# Design review: a nanobody against a Telmatospirillum CopC domain-containing protein

The target was a CopC domain-containing protein from Telmatospirillum.

Target sequence: MSIPRLPGFWLAIATAVLCLSWSSRAAMAKDRLDLRSSDPAAEAVVETSPSEVVLTFSAPVEPAYSFIAVLDGNGRRIDVGHMERDKTRAAVVHVPLFAKAQGPCLVNWRMVGREGQSANGSFSFVVAR

Starting nanobody, numbered sequentially along the chain: QVQLVESGGGVVQAGGSLRLSCAASGSTSNIYAMAWYRQAPGNVRRLVAAILVESGETNYEDSVRGRFTISRDNAENTVSLQMNSLKPEDTAIYYCNVGLDLDIFSPFAASWGQGTQVTVSS

Predicted complex (target, then binder):
Amino acid sequence: MSIPRLPGFWLAIATAVLCLSWSSRAAMAKDRLDLRSSDPAAEAVVETSPSEVVLTFSAPVEPAYSFIAVLDGNGRRIDVGHMERDKTRAAVVHVPLFAKAQGPCLVNWRMVGREGQSANGSFSFVVAR
Amino acid sequence: QVQLVESGGGVVQAGGSLRLSCAASGSTSNIYAMAWYRQAPGNVRRLVAAILVESGETNYEDSVRGRFTISRDNAENTVSLQMNSLKPEDTAIYYCNVGLDLDIFSPFAASWGQGTQVTVSS
């Protein structure tokens, strides 16, 4: 005597798995938010400490929900905790620096795009004396 | 949340002086820097002066160095900007803001206040 199987139970499991797969695939199909370029460029060696760091992204960004920190070689933060979206380019942000840096600098960022996507990353540059 | 209120703006003749004040209130324990910005018509908001809370170290935009002095009153969470030898090109809306000591997983900066207008007539 075999135990009867409930077809609704197996169908519900298969449906849930397919829905999860489509939801994950749809979220992964959103326009990705990537850092396209920066000034100073990643790995650049600059002769004088810049007055700002400029980041250019692959999509429009929302600075109010985003975070950037610029650290010098001693781990001291040299930005003032704010960024401003460029006046005409919605994918560009300006990060003012208050302190002059020497040596390696690390830029850590977490950015939120206008479509709600998020990304994070880091890059470095070096200030020669 | 940090709330910022600027005051002390006004109309002054070239060569005159003004003192701006900014009070920070709310969740102020994570403030690591306080700063003044200005925005002239048709331009982006630009940093004018900043002060680090812990060290008291200051820095200034080149065009104001020697004329403007940023200072902070630790007990009141107040930052001031003494502006001397004012020029017509100093005409702008002045804003203060703060830098919060957040890690990269804390997604928000402090919001801007309304600012205070400074107008320097010749």

All structures, and every gain, loss or tie in binding, were computed rather than measured.

## Y32D/L100S

The first mutant shortened two nanobody side chains. Y32 in CDR1 hydrogen-bonded to target R77 and D79 and to the backbone of D79 and G81, while resting against R77, V80 and G81. L100 in CDR3 only grazed target R77.

The mutant was predicted to bind worse, so the starting design remained the template, the best design so far. No reliable bound structure emerged. Aspartate may have sacrificed the ring's packing and repelled target D79, but neither swap was isolated.

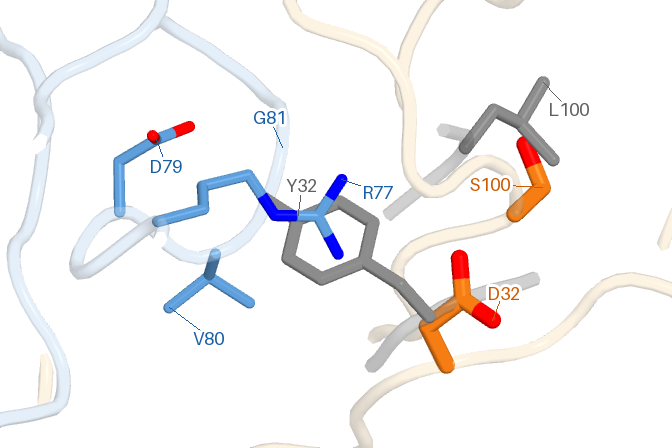
Y32D/L100S beside target R77, D79, V80 and G81, with old side chains gray, new ones orange and target residues blue. Here and below, any dashes link polar atoms that lie close in one sampled model; only those that persist from model to model count as bonds in the text.

## Y32N/F108V

Asparagine replaced the nanobody's hydrogen-bonding Y32, and valine replaced F108, a CDR3 residue lying against target Y65. Predicted binding was worse, and the mutant could not be placed with confidence. Asparagine can form hydrogen bonds but perhaps lacked tyrosine's reach, although losing the ring at 108 could also have contributed.

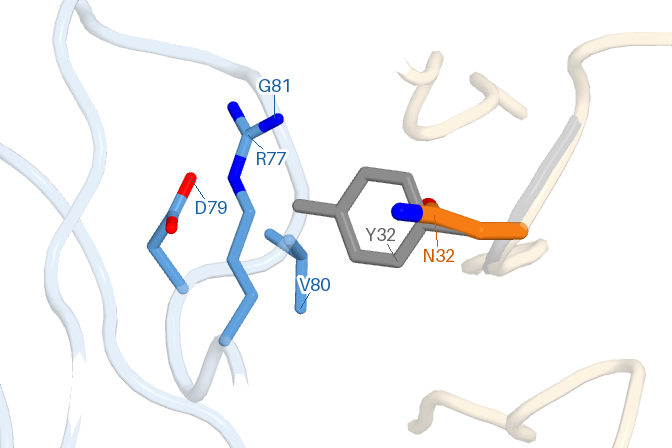
Y32N laid onto the template's pose, with target R77, D79, V80 and G81.

## Y32W

This single swap put a larger aromatic group where nanobody Y32 met target R77, D79, V80 and G81. It was predicted to bind worse, with an uncertain binding geometry. Aromatic character alone therefore seemed insufficient, possibly because tryptophan is bulkier and lacks the hydroxyl.

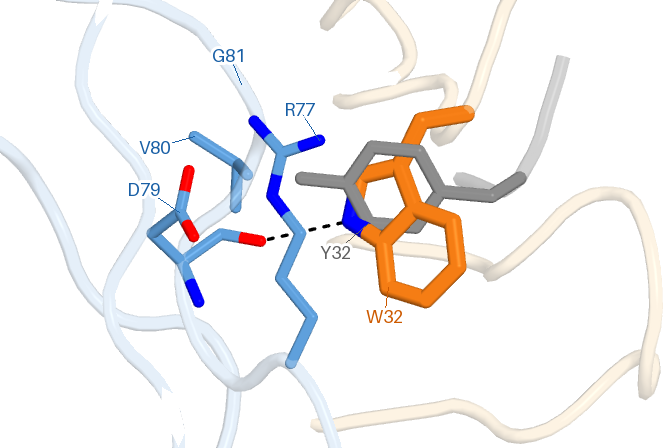
Y32W next to target R77, D79, V80 and G81.

## Y32T/S106T

Threonine went in at both nanobody Y32, the partner of target R77 and D79, and S106, a CDR3 residue without a lasting target contact. The pair was predicted to bind worse and gave no dependable complex. A short, branched side chain probably could not put its hydroxyl where tyrosine did, though the share due to S106T was unknown.

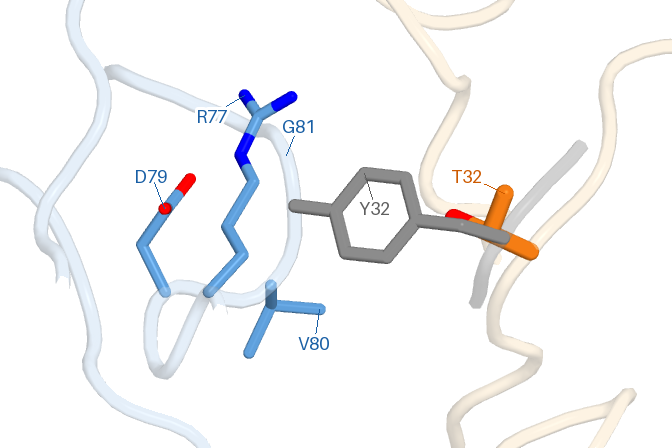
Y32T with target R77, D79, V80 and G81.

## D101I/L102M

Both swaps lay at the fringe of the interface in CDR3, where D101 brushed target R77 and L102 brushed target F67. The prediction was for worse binding, leaving the starting design as the template. The new contacts could not be resolved. Removing a negative charge near target R77 was one possible cost, but such faint original contacts explained little.

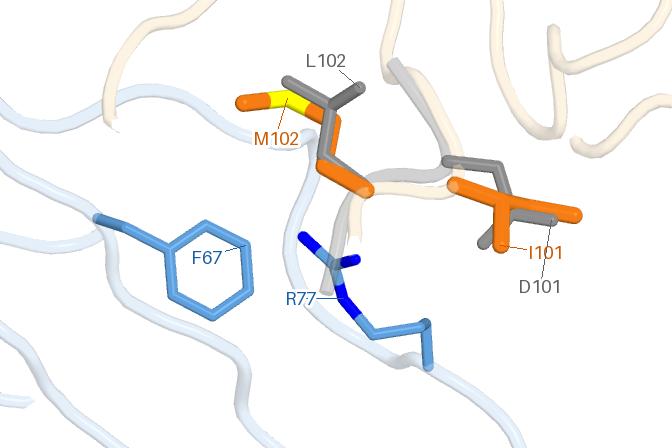
D101I/L102M near target F67 and R77.

## L52E

In CDR2, L52 sat against target F98, and this swap gave the position a negative charge. The mutant was predicted to bind far better and became the template.

E52 kept the contact with target F98 and added salt bridges to target R76 and K100. Glutamate probably suited this spot because its methylene groups could lie against the ring while its carboxylate reached the basic residues nearby.

The nanobody also shifted on the target. Its A33 now met target F98, its R46 hydrogen-bonded to the backbone of target R85, and its Y32 packed against target D79 instead of V80. Nanobody V44 left target K87, and nanobody N59 lost its hydrogen bond to the backbone of target F98. Some of the gain may have come from this repositioning.

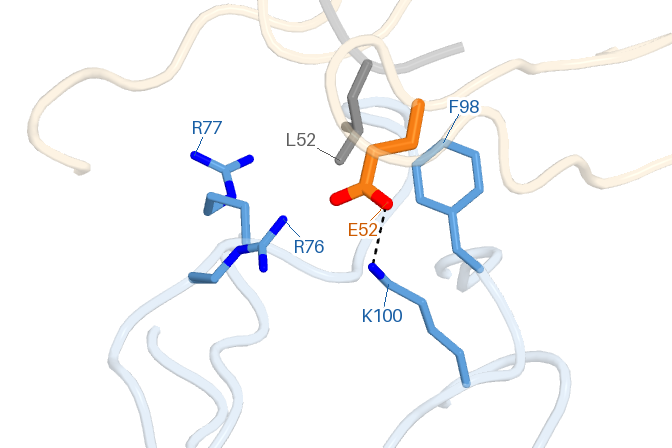
L52E among target R76, R77, F98 and K100.

## E57I

In the new template, E57 of CDR2 leaned on target F98. Swapping it for isoleucine left predicted binding about the same, and the swap was not kept. I57 touched target F98 and K100, and nanobody E52 also gained packing against K100. Either the charge at 57 mattered little, or the added nonpolar contact offset its loss.

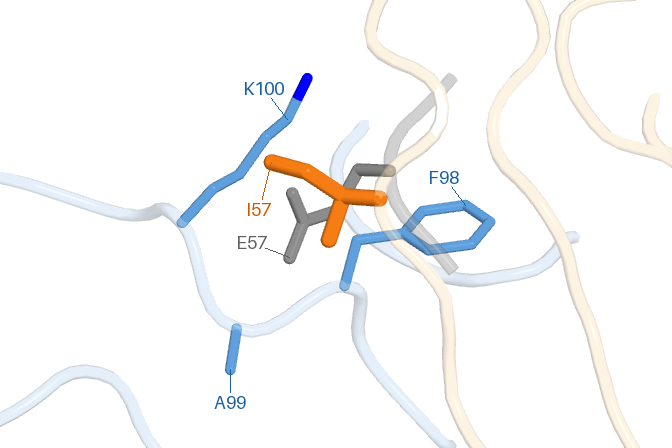
E57I beside target F98, A99 and K100.

## Y32V

After the shift, nanobody Y32 still hydrogen-bonded to target R77 and D79 and to the backbone of D79 and G81. With valine in its place, the nanobody was predicted to bind far worse, and no trustworthy pose was found. Valine's short, nonpolar side chain presumably could not sustain that polar network.

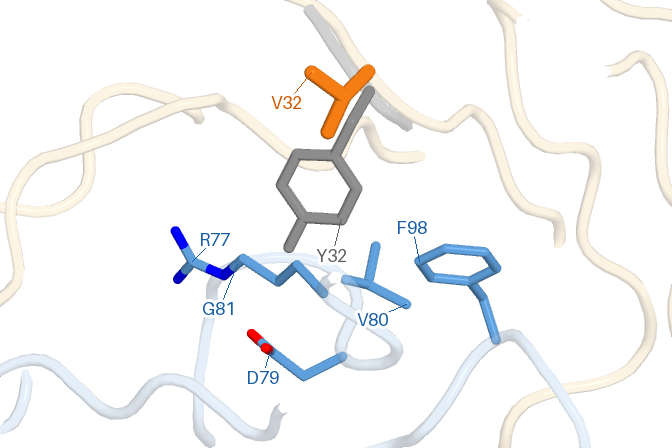
Y32V with target R77, D79, V80, G81 and F98.

## A33S/F108L

This mutant added a hydroxyl to A33 in CDR1, which touched target F98, and put leucine at nanobody F108, which had no persistent contact in this template. It was predicted to bind worse.

S33 stayed against target F98 and hydrogen-bonded to the backbone of target V80, while L108 remained unengaged. Nanobody R46 lost its bond to the backbone of target R85. The new hydrogen bond may not have repaid the cost of burying a polar group, but the two swaps could not be separated here.

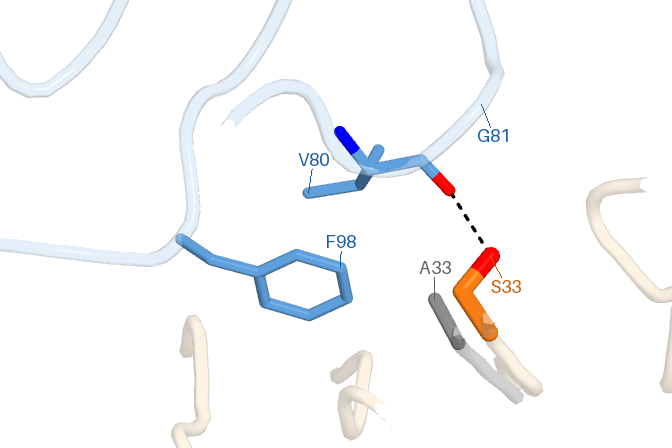
A33S near target V80, G81 and F98.

## E52L/E57L

Two CDR2 glutamates became leucines. Both had touched target F98, and E52 had also formed salt bridges with target R76 and K100. Far worse binding was predicted, without a credible bound arrangement. Since L52E alone had brought a large gain and a nonpolar residue at 57 had been tolerated, losing the carboxylate at 52 was the likelier cause.

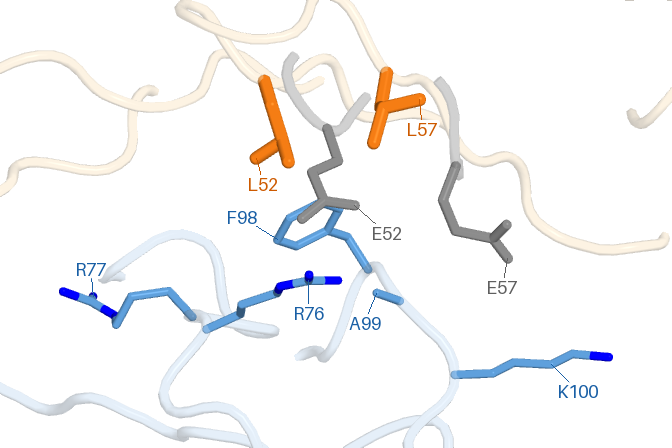
E52L/E57L with target R76, R77, F98, A99 and K100.

## I104G

I104 in CDR3 nestled against target F67 and N108, and glycine removed its side chain. This mutant was predicted to bind far worse. G104 kept only a glancing contact with target F67. The isoleucine probably served as a hydrophobic anchor, and glycine may also have loosened the loop.

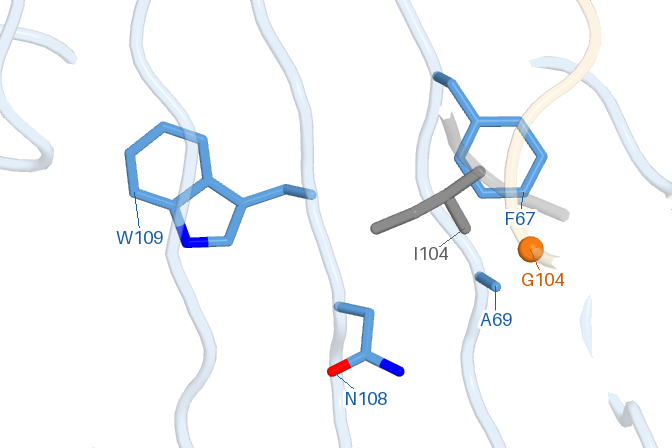
I104G beside target F67, A69, N108 and W109.

## Y32W on the L52E template

Tryptophan again replaced nanobody Y32, which in this template packed against target R77 and D79 as well as hydrogen-bonding to them. Predicted binding was far worse, and the mutant's position on the target was unresolved. Together with Y32V, this suggested that the site depended on tyrosine's particular shape and hydroxyl.

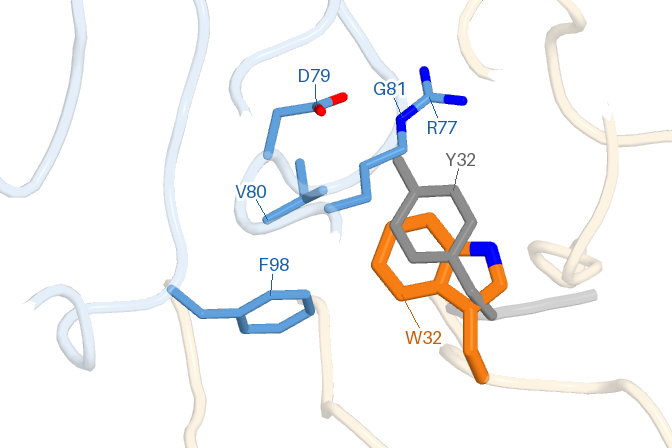
Y32W with target R77, D79, V80, G81 and F98.

## L100S/S106R

In CDR3, serine replaced L100, which skimmed target R77, and arginine replaced S106, which had no regular partner. The combination was predicted to bind worse, so the L52E template stood. S100 still only skimmed target R77, and R106 found no stable contact. The contacts did not explain the decline.

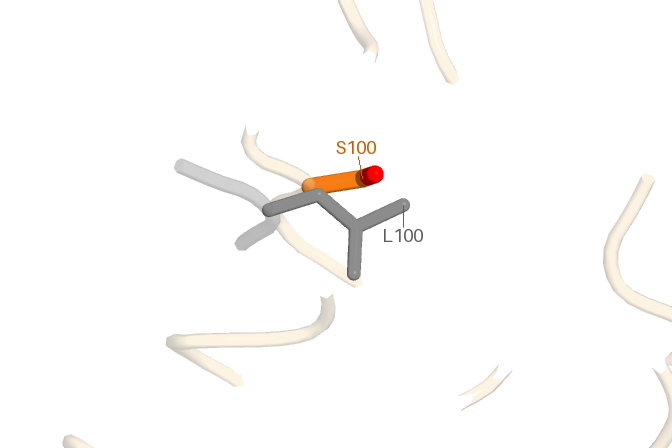
L100S, with no target residue close enough to be drawn.

## S106R/P107G

Here S106R came with a swap of the neighboring CDR3 proline to glycine. Neither original residue engaged the target consistently. The mutant was predicted to bind better, and both swaps joined L52E in the template.

The backbone of G107 hydrogen-bonded to target R110, while R106 still lacked a steady partner. Elsewhere, nanobody N43 and N97 gained hydrogen bonds to target K87 and H82, respectively, and nanobody V44 replaced R46 in packing against K87. Glycine's flexibility may have let the loop turn toward target R110, although P107G was never tried alone.

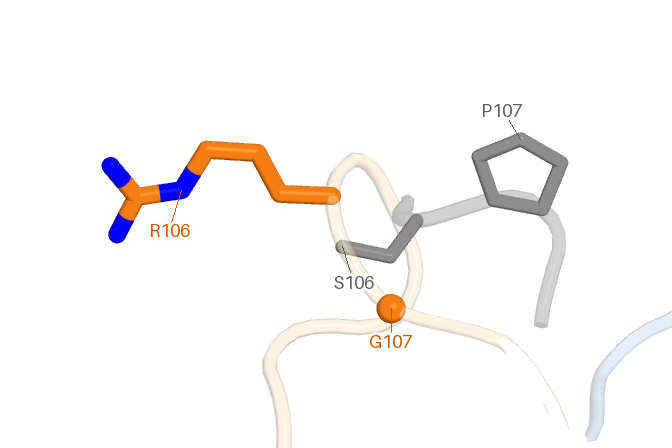
S106R/P107G with the old nanobody laid onto the new pose and no target residue near enough to be drawn.

## A33S

Nanobody A33, still against target F98, was now changed to serine on its own. The swap was predicted to make binding far worse and was dropped.

S33 again touched target F98 and bonded to the backbone of target V80. However, nanobody Y32, V44 and L47 lost their packing against target D79, K87 and V80, respectively. Accommodating the hydroxyl seemed to disturb the wider fit by more than the added hydrogen bond was worth.

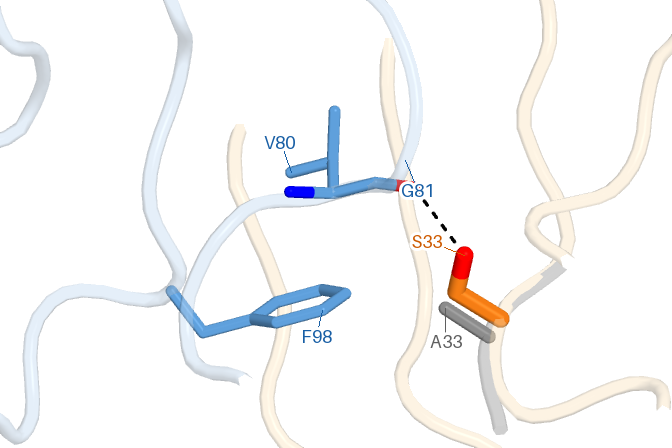
A33S beside target V80, G81 and F98.

## L100S/F108L

Both swaps were in CDR3, where the template's L100 hydrogen-bonded through its backbone to target R77 and its F108 lightly touched target F67. Better binding was predicted, and this mutant became the template.

L108 settled against target Y65, while S100 made only slight contact with target R77. Nanobody D103 gained packing against target F67. Nanobody E52 packed against target K100 but lost its salt bridge to target R76, and nanobody Y32 lost its packing on target D79 and its bond to the backbone of G81.

The smaller side chains may have let CDR3 fit the target's aromatic patch more closely. Each swap had earlier appeared in a mutant predicted to bind worse, so the benefit probably depended on their pairing or on the altered loop.

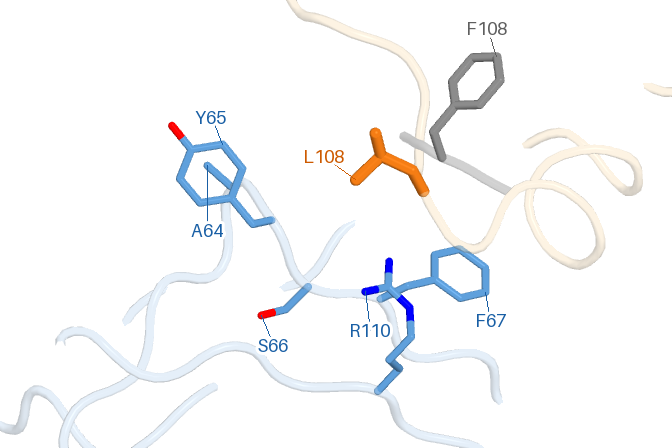
F108L with target A64, Y65, S66, F67 and R110.

## L52E/L100S/S106R/P107G/F108L

The best design overall carried these five swaps. It was predicted to bind far better than the starting nanobody, and its interface was modelled with confidence.

Final sequence: QVQLVESGGGVVQAGGSLRLSCAASGSTSNIYAMAWYRQAPGNVRRLVAAIEVESGETNYEDSVRGRFTISRDNAENTVSLQMNSLKPEDTAIYYCNVGSDLDIFRGLAASWGQGTQVTVSS

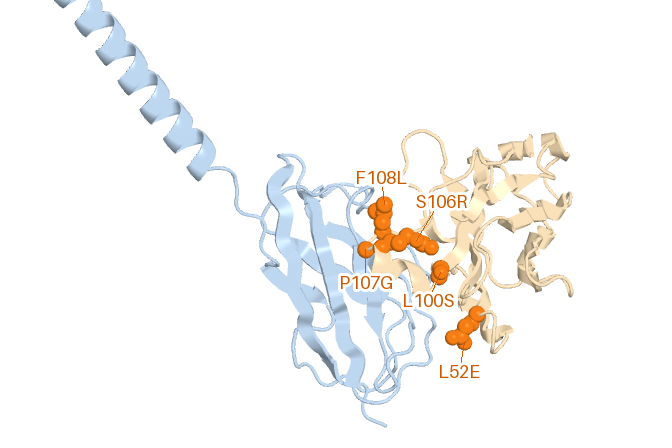
The whole final complex, with the target pale blue, the nanobody pale orange and side chains that differ from the start as orange spheres.

## What this target wanted from a binder

The predictions favored tyrosine at nanobody position 32, hydrogen-bonding to target R77 and D79, and a small, nonpolar alanine at 33 against target F98. At 52 they favored glutamate, which combined packing on target F98 with a salt bridge to K100. Its bridge to target R76 appeared dispensable. Around these sat contacts that were never varied, including nanobody Y37, N97 and W112 on target H82, and nanobody R46 paired with target E84.

In CDR3, the predictions favored a substantial hydrophobic side chain at 104 against target F67. Glycine at 107, bonding to target R110, and leucine at 108, against target Y65, were favored alongside S106R and L100S, respectively, so the evidence supported keeping those pairs together.

Nanobody position 57 tolerated isoleucine. The changes to avoid, on these predictions, were replacing Y32, even with tryptophan, adding a hydroxyl at 33, returning 52 to leucine and removing the side chain at 104.